# A minibinder against a DUF424 family protein

The starting design was a 90-residue minibinder that laid two strands and a helix against a DUF424 family protein from Desulfurococcaceae.

Target sequence, possibly one domain of the protein: MGSRVRVYVKRYEVQGEVVVAACDEDVLGLRLVDQEANVVLDIDPRFYKGDLVDIEKAVEVLSNATIGNIAGENIVRIAIDRGLVHPEAVLRVKGVPVAMFTRI

Starting binder sequence: PTFDLSGNKELRARLGKAVLAVDPNFDPENEAYGLIVELYENEGEVIVAYSVVFPPKGDVEKATLSLLVEFKRILKEEAKKVLAAERAAQ

Modelled complex:
Amino acid sequence: MGSRVRVYVKRYEVQGEVVVAACDEDVLGLRLVDQEANVVLDIDPRFYKGDLVDIEKAVEVLSNATIGNIAGENIVRIAIDRGLVHPEAVLRVKGVPVAMFTRI
Amino acid sequence: PTFDLSGNKELRARLGKAVLAVDPNFDPENEAYGLIVELYENEGEVIVAYSVVFPPKGDVEKATLSLLVEFKRILKEEAKKVLAAERAAQ
Repeated sequence: MGSRVRVYVKRYEVQGEVVVAACDEDVLGLRLVDQEANVVLDIDPRFYKGDLVDIEKAVEVLSNATIGNIAGENIVRIAIDRGLVHPEAVLRVKGVPVAMFTRI
Repeated sequence: PTFDLSGNKELRARLGKAVLAVDPNFDPENEAYGLIVELYENEGEVIVAYSVVFPPKGDVEKATLSLLVEFKRILKEEAKKVLAAERAAQ
């Protein structure tokens, strides 16, 4: 099978917002601790574990979000390419990127 | 244009206070990775791209959603101020 990138994607409707959580398949459930920076990134399935889809579908869902919250190298890279996330706003914890965005 | 709001101490305090309401162990003074905020325009839309790292507690889904909505409220107010100030300076 060729390189098929899969992304968990979960859509929420809350208080007039469309919130989309997404993360690469391989980072779901990781708890990453950077003690020097005093930062804990918890890629908690209770928030991120939605449908497991091709990355192209995940980006489509994310593109319709009013608020996005994403983790993992593949989904973050494509979000940057689509202008949903600014590369300067990406935080890395133990090499795993996380980013959020909101449309104003 | 891109506006870097990461050095805005008042904004940082507002975002940290929102996190403290759901996580009393959150330390907004010491989380150097915890606040990056960039305001920019993409294809005619104004976007705030940011990173605020907060380990959710209790009901993770509800706490996270509540925070993201509150973050948007805070960030929208700040974005409006920045954009208005930039127009006045033109």

All structures and binding outcomes described here came from computation, not measurement.

The binder's second strand paired with a target strand, with backbone hydrogen bonds joining V46, V48 and Y50 to target I104, T102 and M100. Its first strand lay over the target loop around H86 and A89. Its second helix covered target Y12, V19, F47 and I67, and binder K72 formed a salt bridge with target E17. Each candidate made one or more swaps in the running best, which was initially this design.

## V46P

V46P, in the second strand, sharply reduced predicted binding. Valine had packed against target I104 and shared a backbone hydrogen bond with it. Proline held no steady contact, and the binder adopted a different pose. Proline restricts the backbone and lacks an amide hydrogen, which this particular sequence may have accommodated poorly.

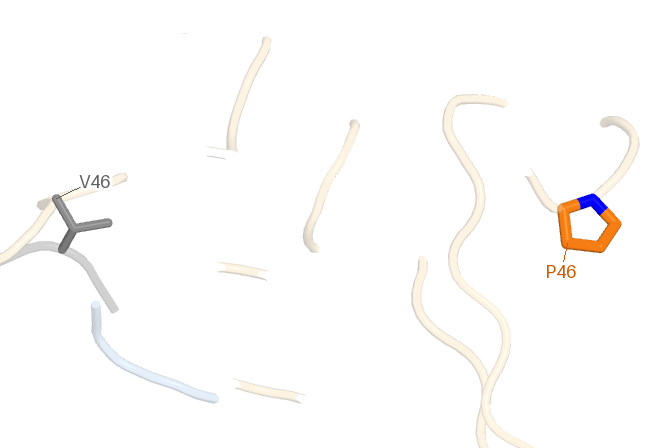
V46P with the old binder laid onto the new pose, the old side chain gray and the new orange; target residues, blue in close-ups, are too distant to appear. Only one of the repeated predictions is pictured each time, with dashes for its possible hydrogen bonds; only those that persist from model to model count as bonds in the text.

## E38F and Y50F

Placing phenylalanine on both strands, through E38F and Y50F, improved predicted binding. F38 lay against target H86, E88 and A89, as glutamate had. F50 kept the backbone bond to target M100 and the packing on M100, F101 and T102, while binder V69 gained contact with target E17. Removing a negative charge beside E88, or a hydroxyl from a largely nonpolar site, may have helped, but neither swap was tested alone. This candidate became the running best.

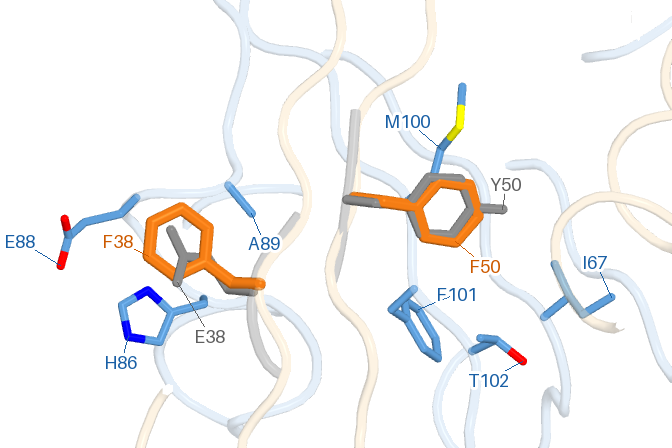
E38F and Y50F with target H86, E88, A89, M100, F101 and T102.

## E45A, A49S and F50I

The second-strand swaps E45A, A49S and F50I brought a predicted loss. A45 gave up a salt bridge with target R103, whereas S49 added a hydrogen bond to the backbone of target H86. I50 still touched target M100 but no longer reached F101 or T102. The missing salt bridge, the narrower packing or both could have been responsible.

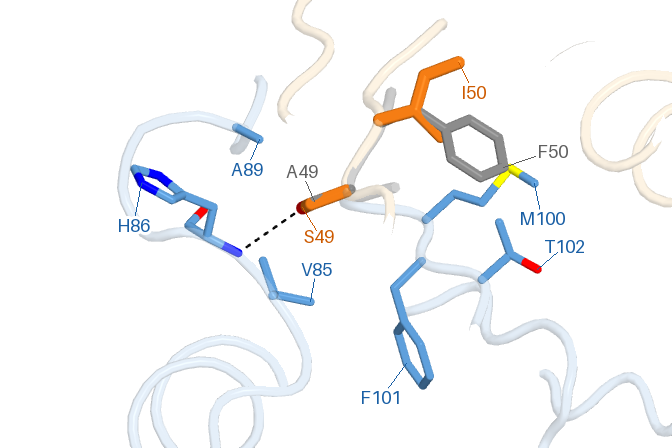
A49S and F50I with target V85, H86, M100, F101 and T102.

## A32K, G34R and V48I

With A32K and G34R in a loop and V48I in the second strand, predicted binding was essentially unchanged. K32 reached beyond target N38 to E36 and A37, R34 settled against target L91, and I48 preserved valine's contacts with target T102 and I104. The added loop contacts brought no net benefit, and the swaps were not kept.

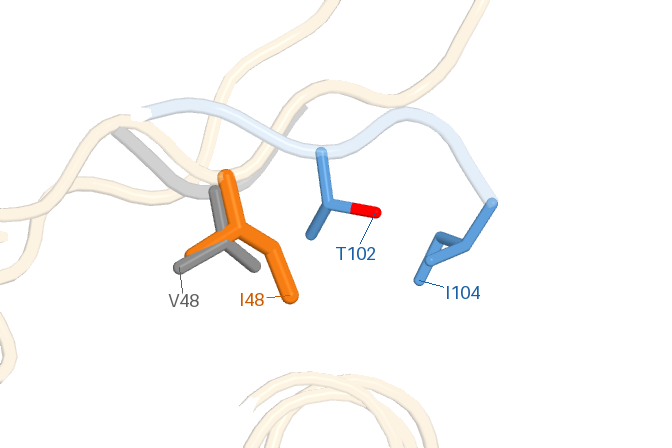
V48I beside target T102 and I104.

## F50V

The candidate carrying F50V alone was expected to be a weaker binder. Like isoleucine, valine retained the backbone bond and packing with target M100 but lost F101 and T102. New contacts from binder S51 and V53 did not compensate. Although valine generally suits strands, this site appeared to favor the reach and broad face of an aromatic ring.

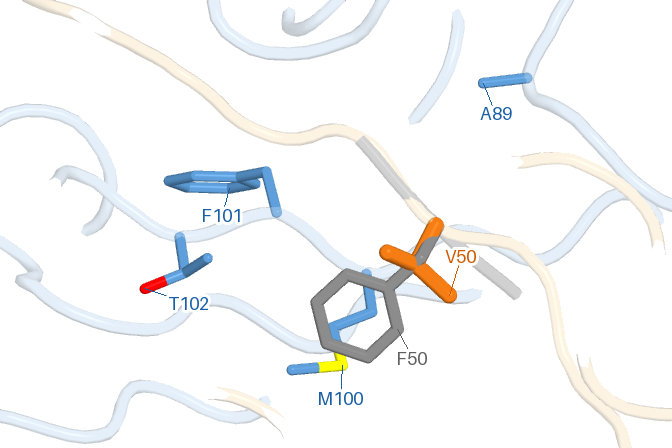
F50V with target A89, M100, F101 and T102.

## T64V and V69K

Predicted binding fell with the helix swaps T64V and V69K. V64 rested on target F47 as threonine had. K69 hydrogen-bonded to target Q15 but gave up valine's packing on V14 and E17, and binder L68 lost contact with target F47. The polar bond may have been a poor trade for that packing, though the swaps' effects were not separated.

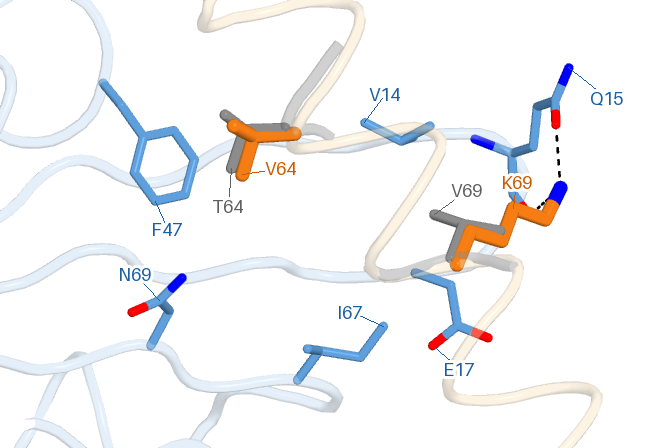
T64V and V69K with target V14, Q15, E17 and F47.

## A32H and E61Q

A32H in the loop and E61Q in the helix left predicted binding about the same. H32 only grazed target N38, where alanine had packed. Q61 lost a salt bridge with target K10 but stayed on Y12 and hydrogen-bonded to the backbone of target R46, suggesting that a neutral polar group could stand in for the charge. Neither swap was retained.

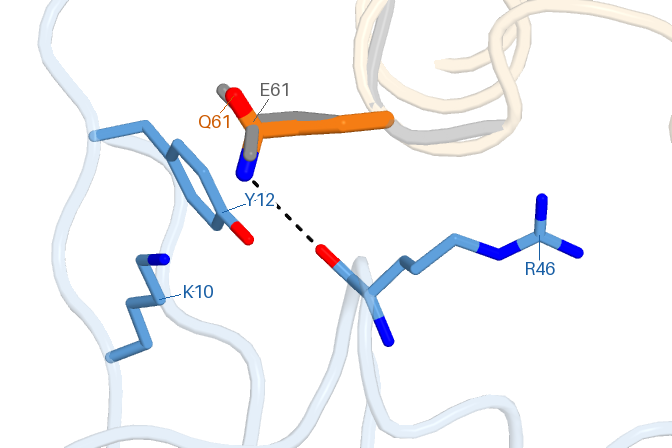
E61Q with target K10, Y12 and R46.

## I36W

I36W, in the first strand, made no appreciable difference to predicted binding. Tryptophan covered the same target residues as isoleucine, A89 and L91, while binder S51 and V69 lost some contacts. The larger ring found no new partner, and the running best kept isoleucine.

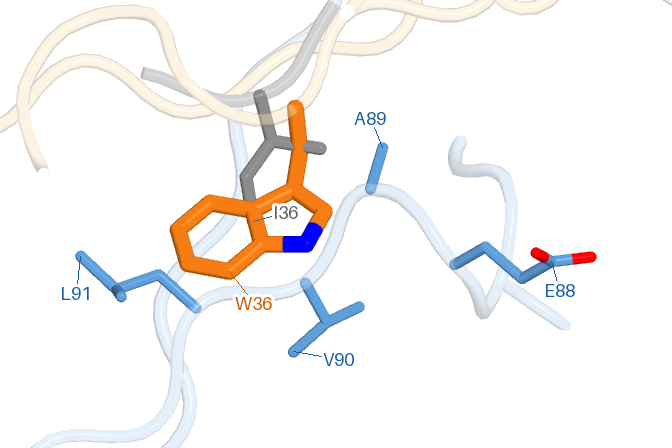
I36W with target E88, A89, V90 and L91.

## A32M, Y33E and K72M

Combining the loop swaps A32M and Y33E with K72M in the helix reduced predicted binding. Neither new loop residue held on to target N38. M72 preserved lysine's packing on target E17, I67 and T102, but lost the salt bridge with E17 and the hydrogen bond to the R103 backbone. Lysine's charged tip plausibly mattered, although the loop swaps may have contributed.

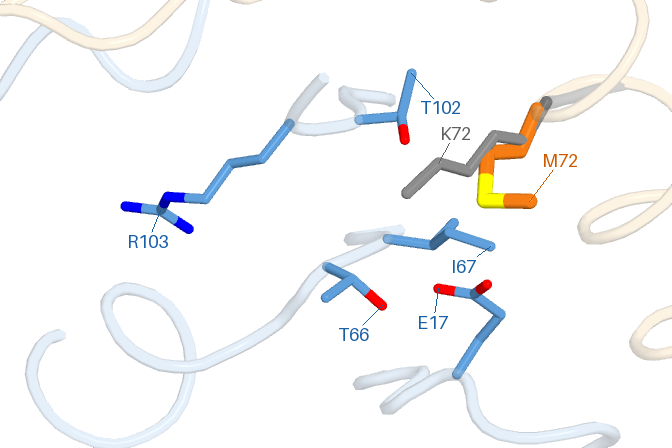
K72M with target E17, I67, T102 and R103.

## V46A, V60A and L68N

A predicted loss followed V46A in the second strand with V60A and L68N in the helix. A46 kept the backbone bond to target I104 without the packing, and A60 largely withdrew from target D44 and R46. N68 exchanged leucine's contacts with target F47 and I67 for a hydrogen bond to N69. Each swap removed nonpolar surface, a likely shared cause.

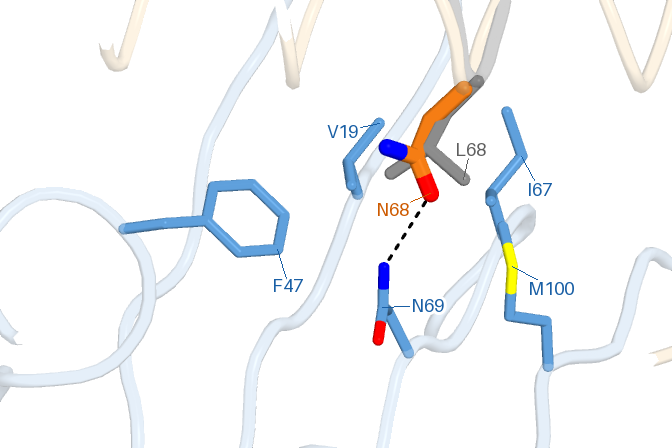
L68N with target F47, I67, N69 and M100.

## I47L, L65Y and L68K

The candidate with I47L in the second strand and L65Y and L68K in the helix was expected to be a much weaker binder. Binder residue 47 switched from target L84 to R103. Y65 kept target Y12 and gained V14 but lost V19 and F47, while K68 lay against target F47, N69 and M100. Bringing a charge and a bulky polar ring onto this largely hydrophobic patch was probably costly.

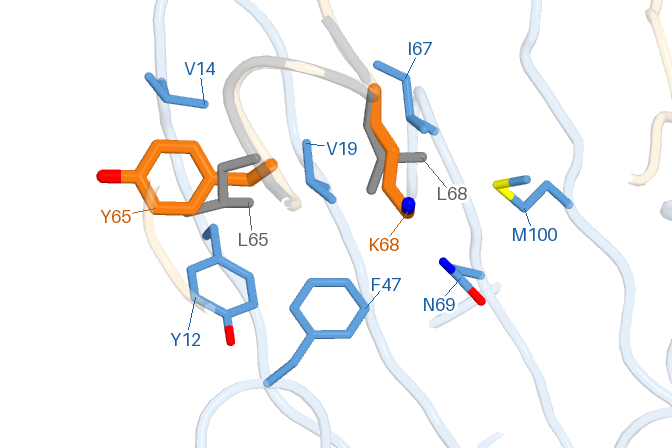
L65Y and L68K with target Y12, V14, V19, F47, N69 and M100.

## V46P, A49S and P55K

V46P and A49S in the second strand, with P55K in the following loop, produced a predicted gain. This time P46 kept both the packing and the backbone bond with target I104; proline can still accept such a bond through its carbonyl. S49 retained alanine's contacts with target V85 and H86 and added a hydrogen bond to the H86 backbone. K55 reached target V40, where proline had lacked a steady partner.

V46P and A49S had each appeared in a predicted loss, so their effects seemingly depended on the surrounding sequence. No single swap could be credited, and all three entered the running best.

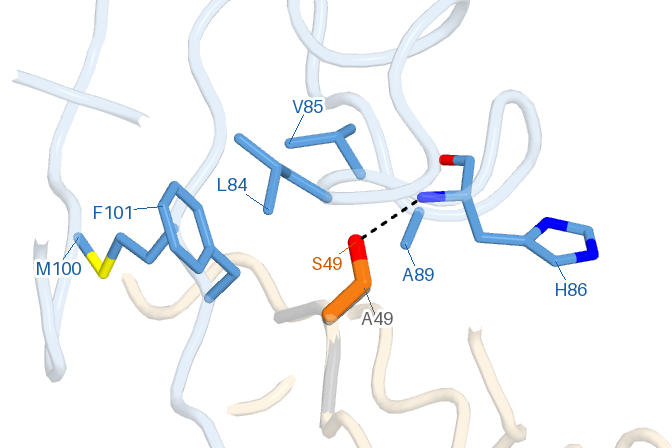
A49S with target L84, V85, H86 and A89.

## L35S

Predicted binding was unchanged by L35S in the first strand. Neither leucine nor serine made lasting contact with the target, consistent with a position outside the interface. The swap was not carried forward.

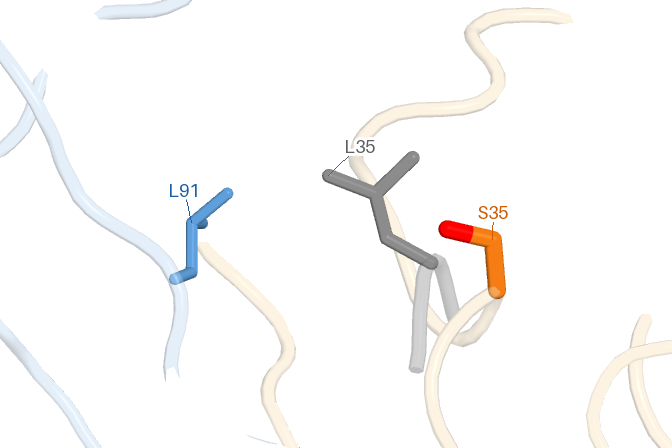
L35S with target L91.

## E61A

The helix swap E61A caused a large predicted loss. Glutamate had paired with target K10 and packed on Y12; alanine did neither, instead touching target F47 in a different pose. Given the earlier tolerance of glutamine, a long polar side chain here seemed more important than the charge itself.

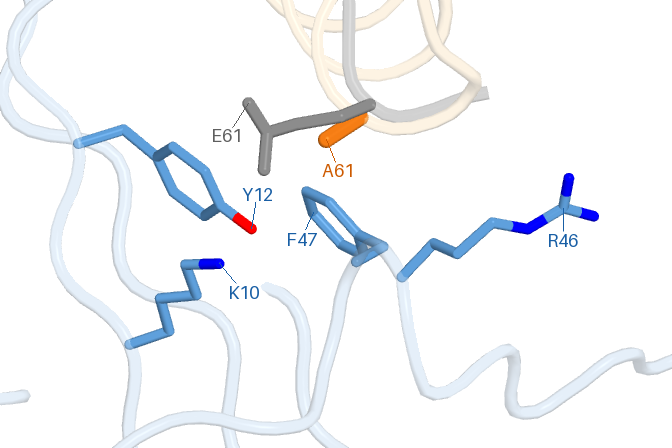
E61A with target K10, Y12, R46 and F47.

## E45G

E45G, in the second strand, greatly reduced predicted binding. E45 had no steady contact in the running best, so a lost salt bridge did not explain the result. G45 brushed target E88, the pose shifted, and binder N42 stopped packing on target G83. Glycine's flexibility may have loosened the strand.

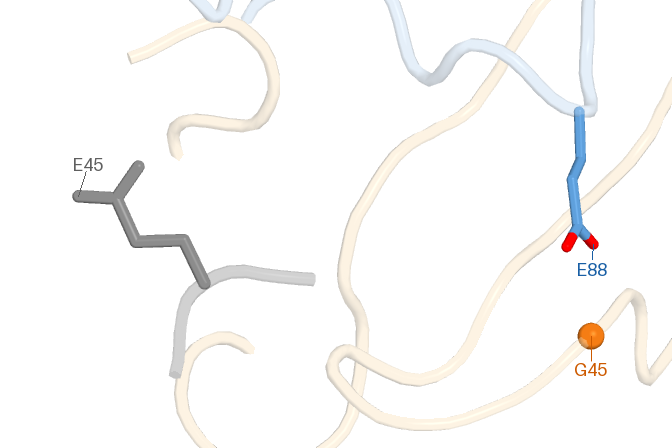
E45G with target E88, the old binder laid onto the new pose.

## Y33Q

With the loop swap Y33Q, predicted binding improved. Tyrosine had made no steady contact, and glutamine only skimmed target N38, V39 and L91. Elsewhere, binder N30 gained a hydrogen bond to the target N38 backbone and V69 regained target V14, while L68 lost target F47. The contacts offered no clear explanation, though the loop may have settled more favorably. This candidate became the running best.

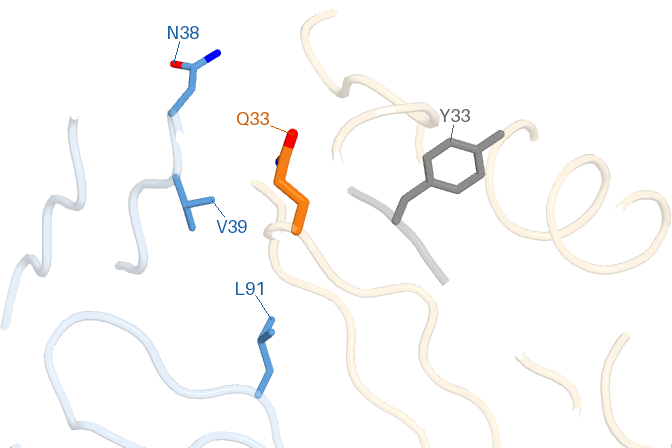
Y33Q with target N38, V39 and L91, the old binder laid onto the new pose.

## The final design

The best design overall carried Y33Q, E38F, V46P, A49S, Y50F and P55K. It was expected to be a much stronger binder than the starting design, and its interface was predicted with confidence.

Final binder sequence: PTFDLSGNKELRARLGKAVLAVDPNFDPENEAQGLIVFLYENEGEPIVSFSVVFKPKGDVEKATLSLLVEFKRILKEEAKKVLAAERAAQ

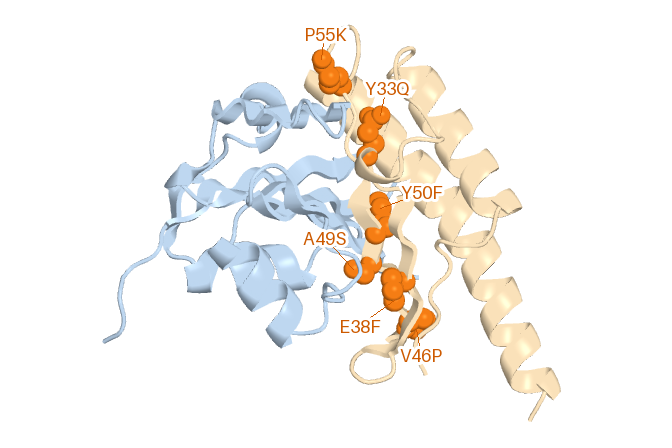
The whole final complex, with the target pale blue, the binder pale orange and side chains that differ from the start as orange spheres.

## What this target wants from a binder

The predictions favored a binder strand paired with target M100 through I104, with an aromatic side chain at binder position 50 reaching F101 and T102. Over the target's H86 loop, the preferred design combined F38 and a small hydrogen-bonding S49 with Y40, which was never varied. Along the helix, the predictions favored nonpolar residues at 60, 65, 68 and 69, a long polar residue at 61 and lysine at 72 facing target E17, although most of that evidence came from combined swaps. In the loop, glutamine was preferred to tyrosine at 33.

The changes to avoid, by the same predictions, were smaller branched residues at 50, alanine at 61, glycine at 45 and probably polar groups against the patch around target F47 and I67. Extra bulk at 36 brought no predicted gain. Proline at 46 was favored only alongside other swaps, so it needed to be judged in the sequence that carried it.